Designing a minibinder against a CheX-like protein

The target is a chemotaxis phosphatase CheX-like domain-containing protein from Thermodesulfobacteriota.

Target sequence: MDLDLQKQIIDSTQAVFDTMLMMPLTPGMSLAEKVYEFKNSISGMLGFAGEIQGMLTIHCPQEVAFAITSALLGMDVDEVDADVKDTVGEMANMILGGIKDGFTEHGVEINLAVPTVLAGRSYRVSGMDDASWTTVPFYLDEGELLVELKLKAPK

Starting binder sequence: DILEIDYVDLLDDDDDDDDHYEAEPDFKEDDDGNVYMDLMVYDLETGKIVAMMEDEFDEEEFEILR

All structures and binding effects here are computed estimates that experiments would still have to confirm.

Is the D9P+E24K+L44R variant a stronger binder? No, it is predicted to be weaker, and it has no reliable placement on the target. In the starting design, strand residue D9 forms a salt bridge with target K85, E24 grazes target S126, and loop residue L44 rests against target R124. Proline removes the charge and suits strands poorly, while R44 could repel R124. Either might explain the decline, so the starting design remains the current lead.

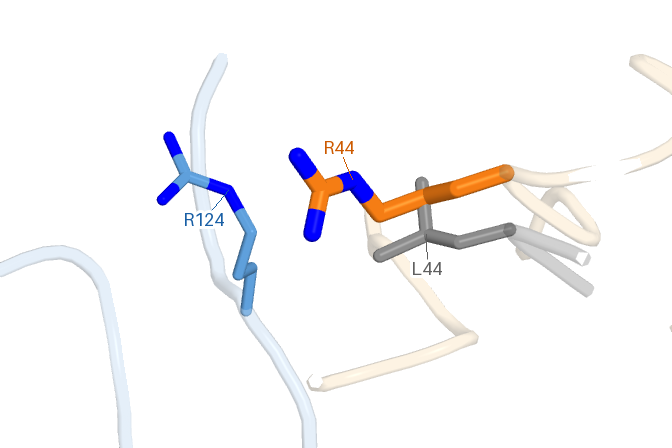
L44R near target R124, with the old side chain in gray, the new one in orange and the target in blue. These views use one predicted model apiece and draw its polar contacts as dashes; the discussion ignores those that don't recur across predictions.

Suppose D12E+Y21N would impair recognition of the target. True? True, the prediction is worse, again without a trustworthy pose. Binder D12 has no lasting contact, while Y21 pairs its backbone with target S122 and R124. Asparagine favors strands less than tyrosine does and may loosen that pairing.

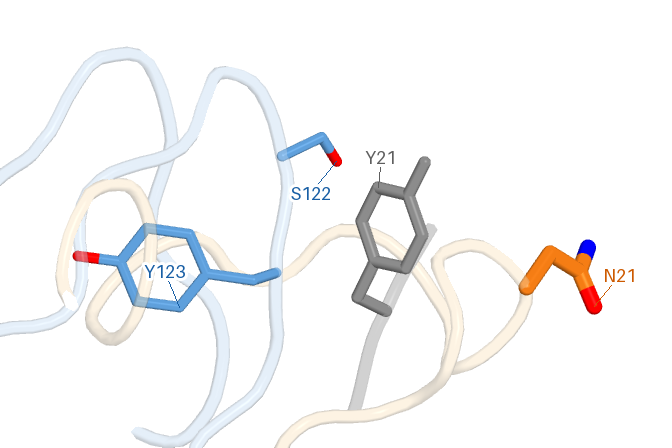
Y21N near target S122 and Y123, with the variant laid onto the earlier design's pose.

Gain, loss or no change from D14Q+E24R? A predicted gain. Binder loop residue 14, previously unengaged, now lies against target R121 and hydrogen-bonds to the backbone of R121 and S122. On the binder's second strand, R24 hydrogen-bonds to target S126 and forms a salt bridge with D129, an acid that the old glutamate could not complement. Some contacts with target S122 and M45 lapse, but both edits go forward into the current lead.

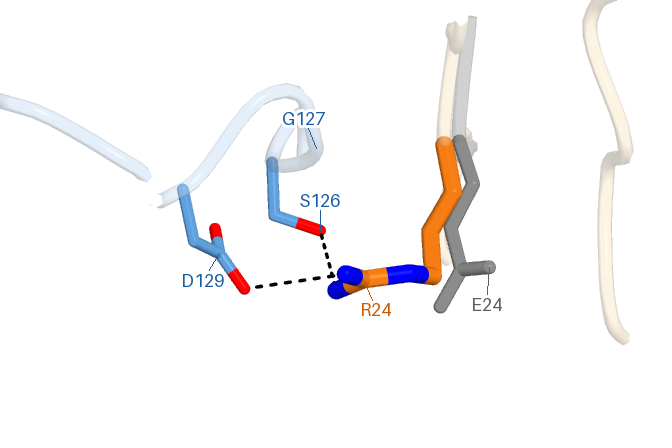
E24R beside target S126, G127 and D129.

Would passing over Q14E+F57W mean missing a better binder? No, predicted binding declines, and the model cannot settle on a complex. Glutamate lacks the amide donor that Q14 can offer the target backbone. Binder loop residue F57 lies against target G47, F48, A49 and A113, where tryptophan may be too bulky. This round cannot separate the two effects.

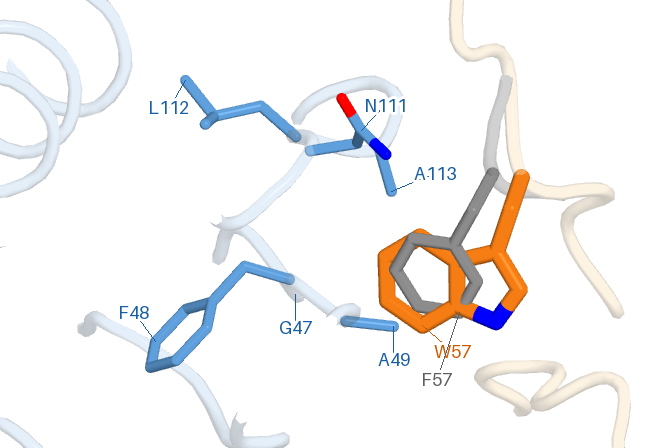
F57W beside target G47, F48, A49 and A113.

If L3F+V8Y were made, would binding suffer? Yes, it is expected to, and no dependable pose emerges. Binder L3 nestles against target E90, N93 and P115. V8, in the first strand, pairs with the backbone of target V117 and A119 and touches L118. Aromatic rings may crowd sites that accommodate smaller aliphatic side chains.

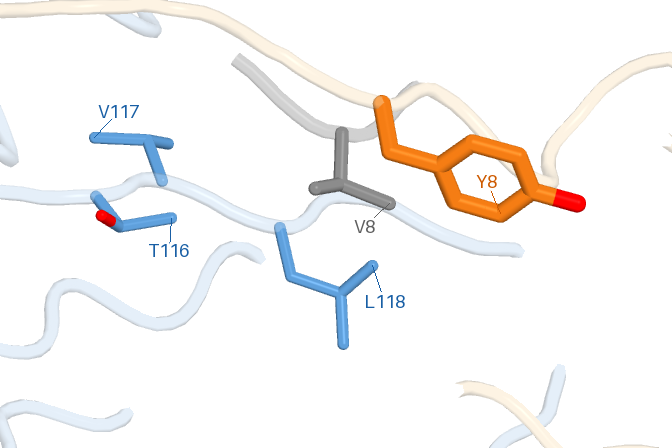
V8Y beside target T116, V117 and L118.

Does D6Y+L11F make a stronger binder? No, it is predicted to bind about as well. Binder Y6 keeps the backbone bonds to target P115 and V117 and adds contact with V114. In the following loop, F11 still meets target V80, A119 and G120 but loses R121. Gains and losses appear to balance, and neither edit is kept.

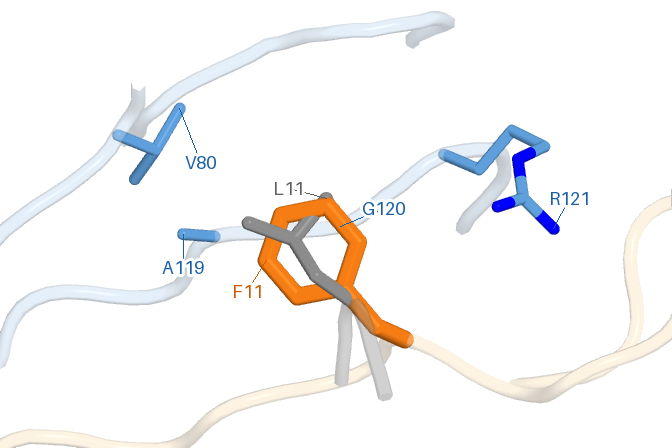
L11F near target V80, A119, G120 and R121.

Now take the claim that A23F+F27Q would impair recognition. True? True, modelled recognition worsens and the placement becomes uncertain. Both sites are in the binder's second strand, where A23 pairs with the backbone of target R124 and S126, and F27 covers target Q53, G54, M128 and K152. A ring at 23 may not fit, and polar glutamine may replace the nonpolar surface at 27 poorly.

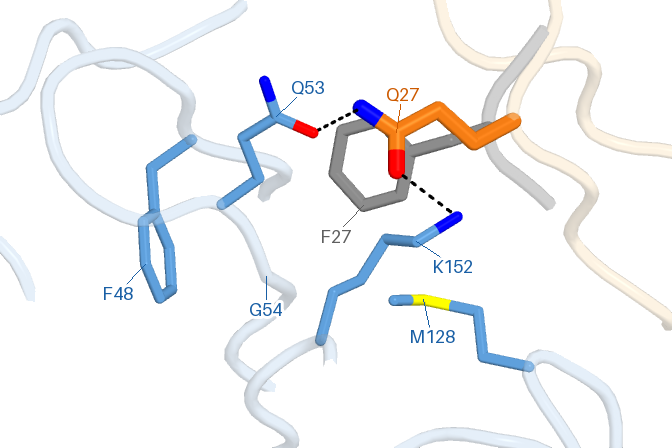
F27Q near target Q53, G54, M128 and K152.

Is H20T+D55Q a gain, a loss or no change? A gain, by prediction. Binder H20 had no stable partner in the current lead, but T20 hydrogen-bonds to target S122 and touches Y123, and its neighbor Y21 recovers backbone pairing with S122. In the fourth strand, binder Q55 keeps the hydrogen bond to target T116 and also reaches V114, bonding to its backbone. Threonine's liking for extended conformations and glutamine's longer reach may both help. The pair joins the current lead.

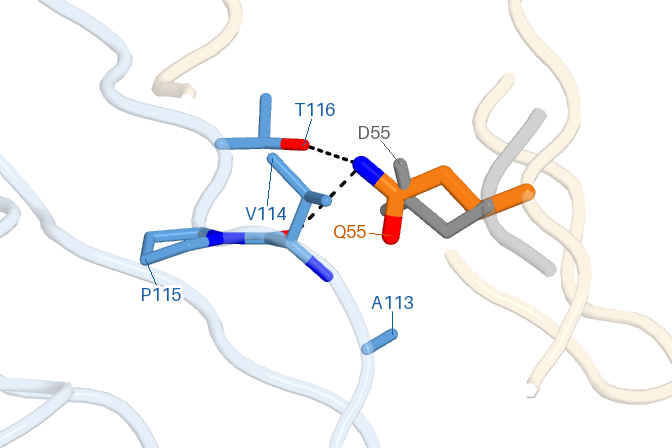
D55Q beside target V114, P115 and T116.

If we set aside A23Q+D26I+L65Y, do we miss a better binder? No, computed binding falls sharply, with no credible pose. Binder D26 only brushes target M128, and L65 has no regular contact. A23 is in the paired strand, and this second setback involving a larger residue there hints at limited room, though neither round tests it alone.

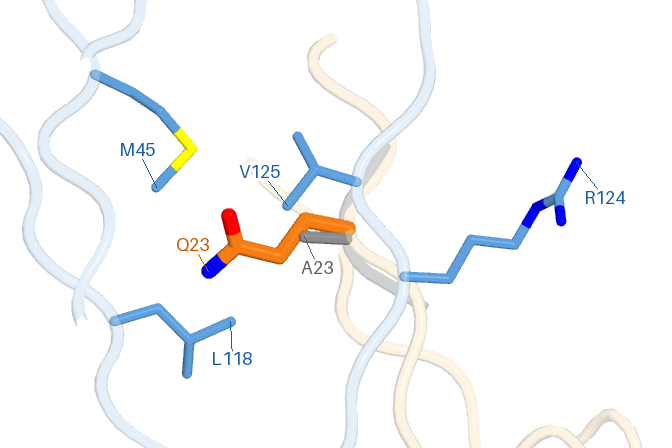
A23Q near target M45, L118, R124 and V125.

Would binding suffer with F57W+E61L? Yes, according to the prediction. Binder W57 retains target F48, A49 and A113 but loses G47, while the formerly unengaged position 61 now touches target N111. Binder P25 also loses its backbone bond to target M128. Both variants carrying W57 have done worse, which suggests that phenylalanine fits this patch better.

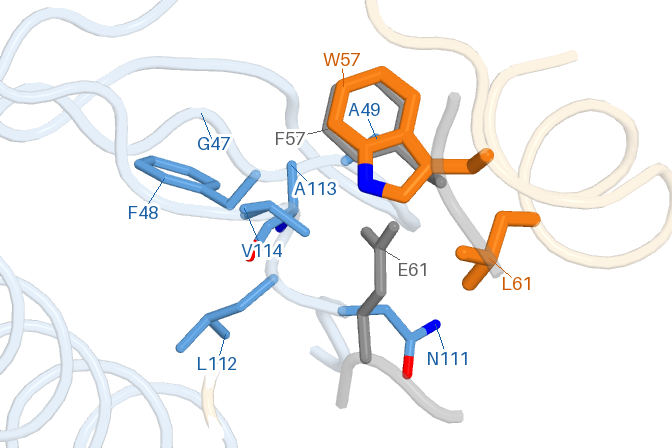
F57W and E61L near target G47, F48, A49, N111 and A113.

Is D15F+D17I+E60K a stronger binder? Yes, it is predicted to be far stronger. In the binder's acidic loop, I17 gains contact with target R121, and neighboring D18 forms a salt bridge with it. Position 15 gives up its backbone bond to R121, and neither F15 nor K60 holds on to the target. Removing crowded negative charges may let the loop settle, but the contacts do not fully explain so large a gain. All three edits enter the current lead.

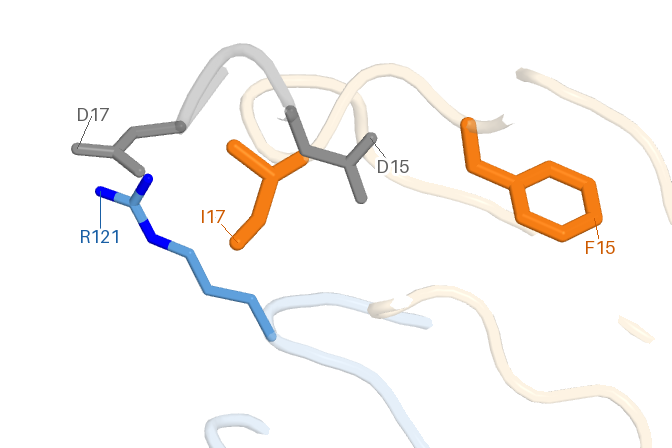
D17I and D15F near target R121, with the old binder laid onto the new pose.

Someone says D6L+F62W would impair recognition. True? Not true; predicted recognition stays about level. Binder L6 preserves the backbone pairing with target P115 and V117 and touches V114 and T116, while loop position 62 remains unengaged. Binder Q55 loses its hydrogen bond to T116, perhaps offsetting the added contact. The current lead stands.

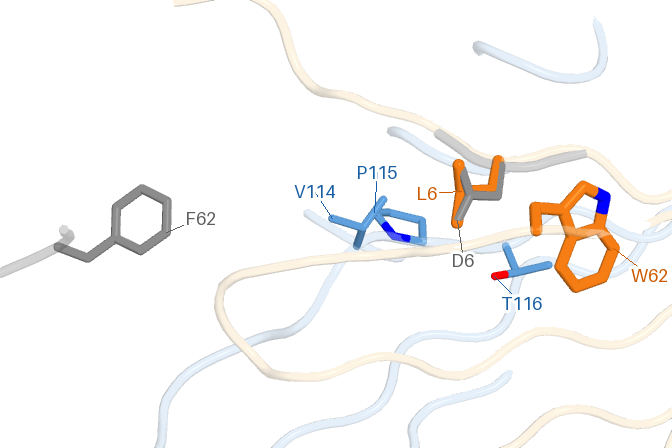
D6L and F62W, with target V114, P115 and T116.

Gain, loss or no change from L3D+M37V+E59T? A computed loss. Aspartate at binder position 3 gives up leucine's contacts with target E90, N93 and P115, and E90 may repel it. In the third strand, the shorter V37 scarcely reaches target G47 and M55, which methionine covered. A new contact between binder loop residue T59 and target A49 apparently cannot compensate.

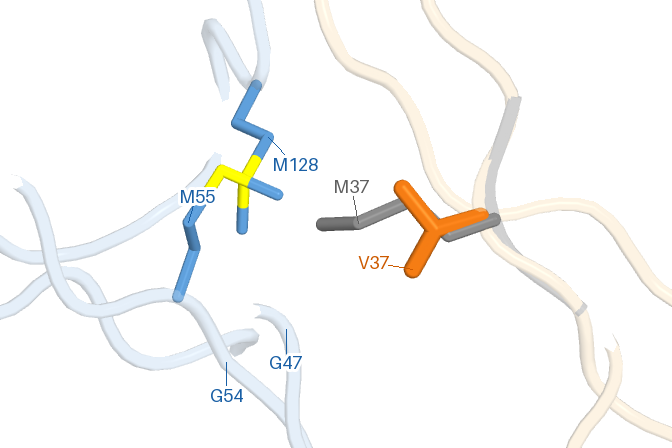
M37V near target G47 and M55.

Would leaving out Y7F+F62W cost us a better binder? No, predicted binding drops steeply. Binder Y7 leans on target K85 and hydrogen-bonds to D86 in a helix. Without the hydroxyl, F7 lies against target L118 instead, the pose moves, and binder residues 3 to 5 lose contacts with target E90, V114 and D86. W62 still has no partner and was tolerated alongside D6L, so Y7F is the likelier cause.

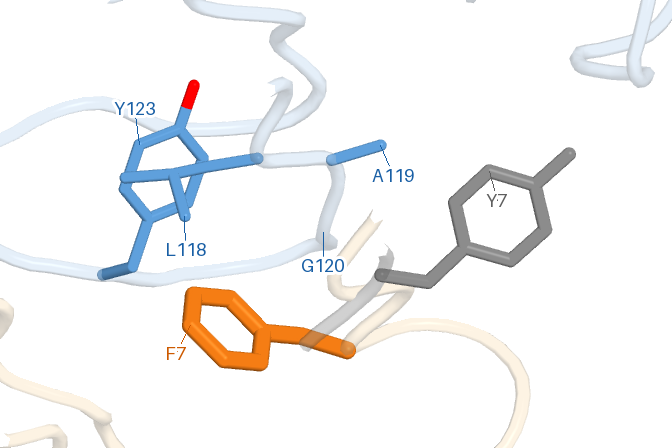
Y7F near target L118, A119 and Y123, with the old binder laid onto the new pose.

If Y7F+F27I were made, would binding suffer? Yes, badly, in the model. Binder F7 moves to target L118, A119 and Y123, and I5 now pairs with target V117, suggesting that the first strand has slipped along its partner. Binder I27 still touches target Q53 and M128. The repeated displacement suggests that the tyrosine hydroxyl helps hold the strand in register.

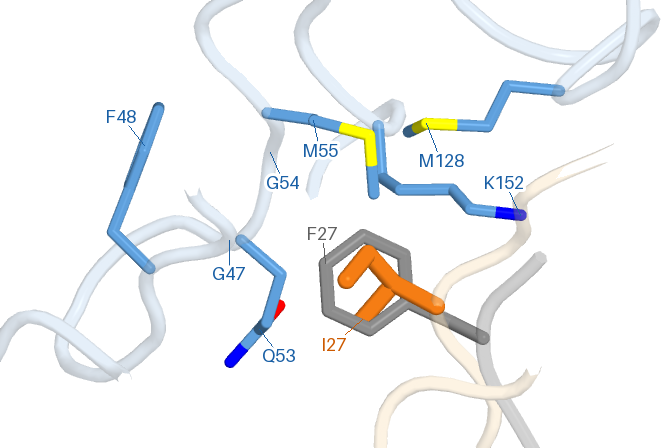
F27I beside target Q53, M55, M128 and K152.

Is M53Q+D58Q a stronger binder? No, it is expected to be weaker. Binder M53, in the fourth strand, rests on target T116, which the more polar glutamine only skims. Loop position 58 loses its faint contact with target N111. The lost nonpolar contact may contribute, though the edits are not tested apart.

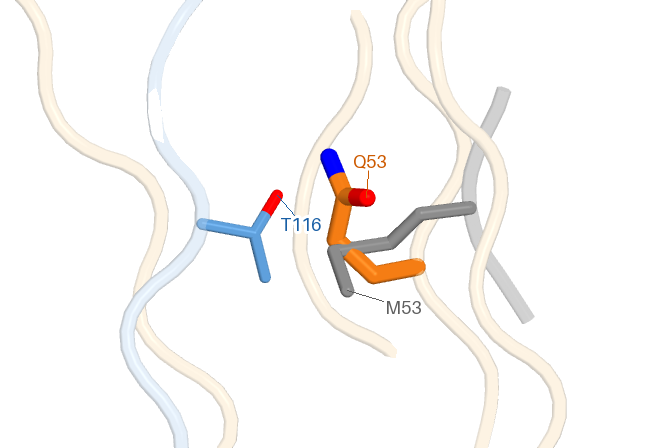
M53Q beside target T116.

True or false: D6L+P25L+F27I would impair recognition? False; predicted recognition holds roughly steady. Binder L6 again keeps its backbone bonds. L25 adds contact with target M45 and backbone pairing with S126, and I27 covers much the same patch as phenylalanine, though binder M37 loses target G47. These hydrophobic replacements seem tolerable, which further implicates Y7F in the earlier pairing with F27I. None is carried forward.

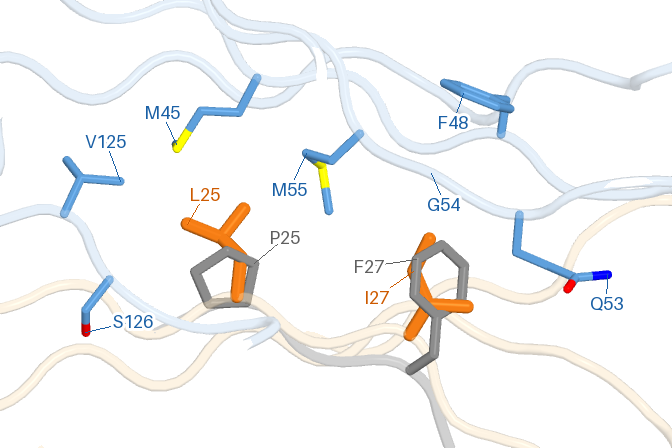
F27I and P25L near target M45, Q53, G54, M55 and S126.

The best design overall is therefore the current lead, carrying D14Q+D15F+D17I+H20T+E24R+D55Q+E60K. It is predicted to bind far better than the start, with a confidently modelled interface.

Final binder sequence: DILEIDYVDLLDDQFDIDDTYEARPDFKEDDDGNVYMDLMVYDLETGKIVAMMEQEFDEKEFEILR

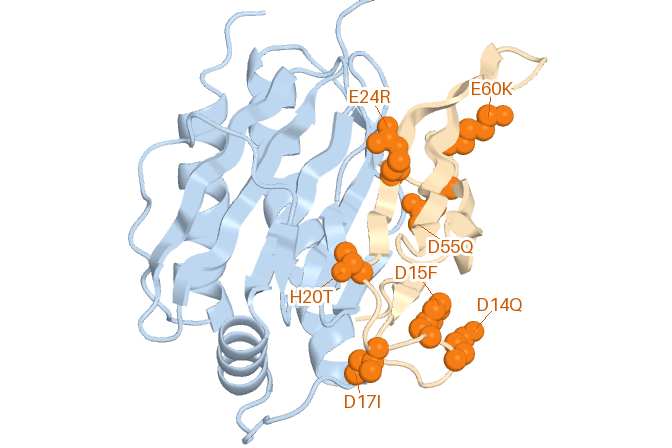
The final complex, with the target in pale blue, the binder in pale orange and the side chains that differ from the start as orange spheres.

So what does this target want? The predictions favor backbone pairing along two stretches: binder positions 6, 8 and 10 with target P115 to A119, and binder positions 21, 23 and 25 with target S122 to M128. Polar side chains support that frame, with binder Y7 at target D86, D9 at K85, D18 at R121, T20 at S122, E22 at R124, R24 at D129, and Q55 at V114 and T116. Nonpolar side chains suit binder L3, I5 and V8 at the N-terminal end, I17 against target R121, M37 against target M55, M53 against target T116, and F57 on the patch around target F48. Position 6 accepts aspartate, tyrosine or leucine, while 27 appears to accept phenylalanine or isoleucine.

Above all, the predictions argue against removing the hydroxyl of binder Y7. They also disfavor variants with proline at 9, asparagine at 21, larger residues at 8, 23 or 57, a shorter one at 37, or polar ones at 3, 27 or 53. Every edit came with others, so each of these preferences remains an inference.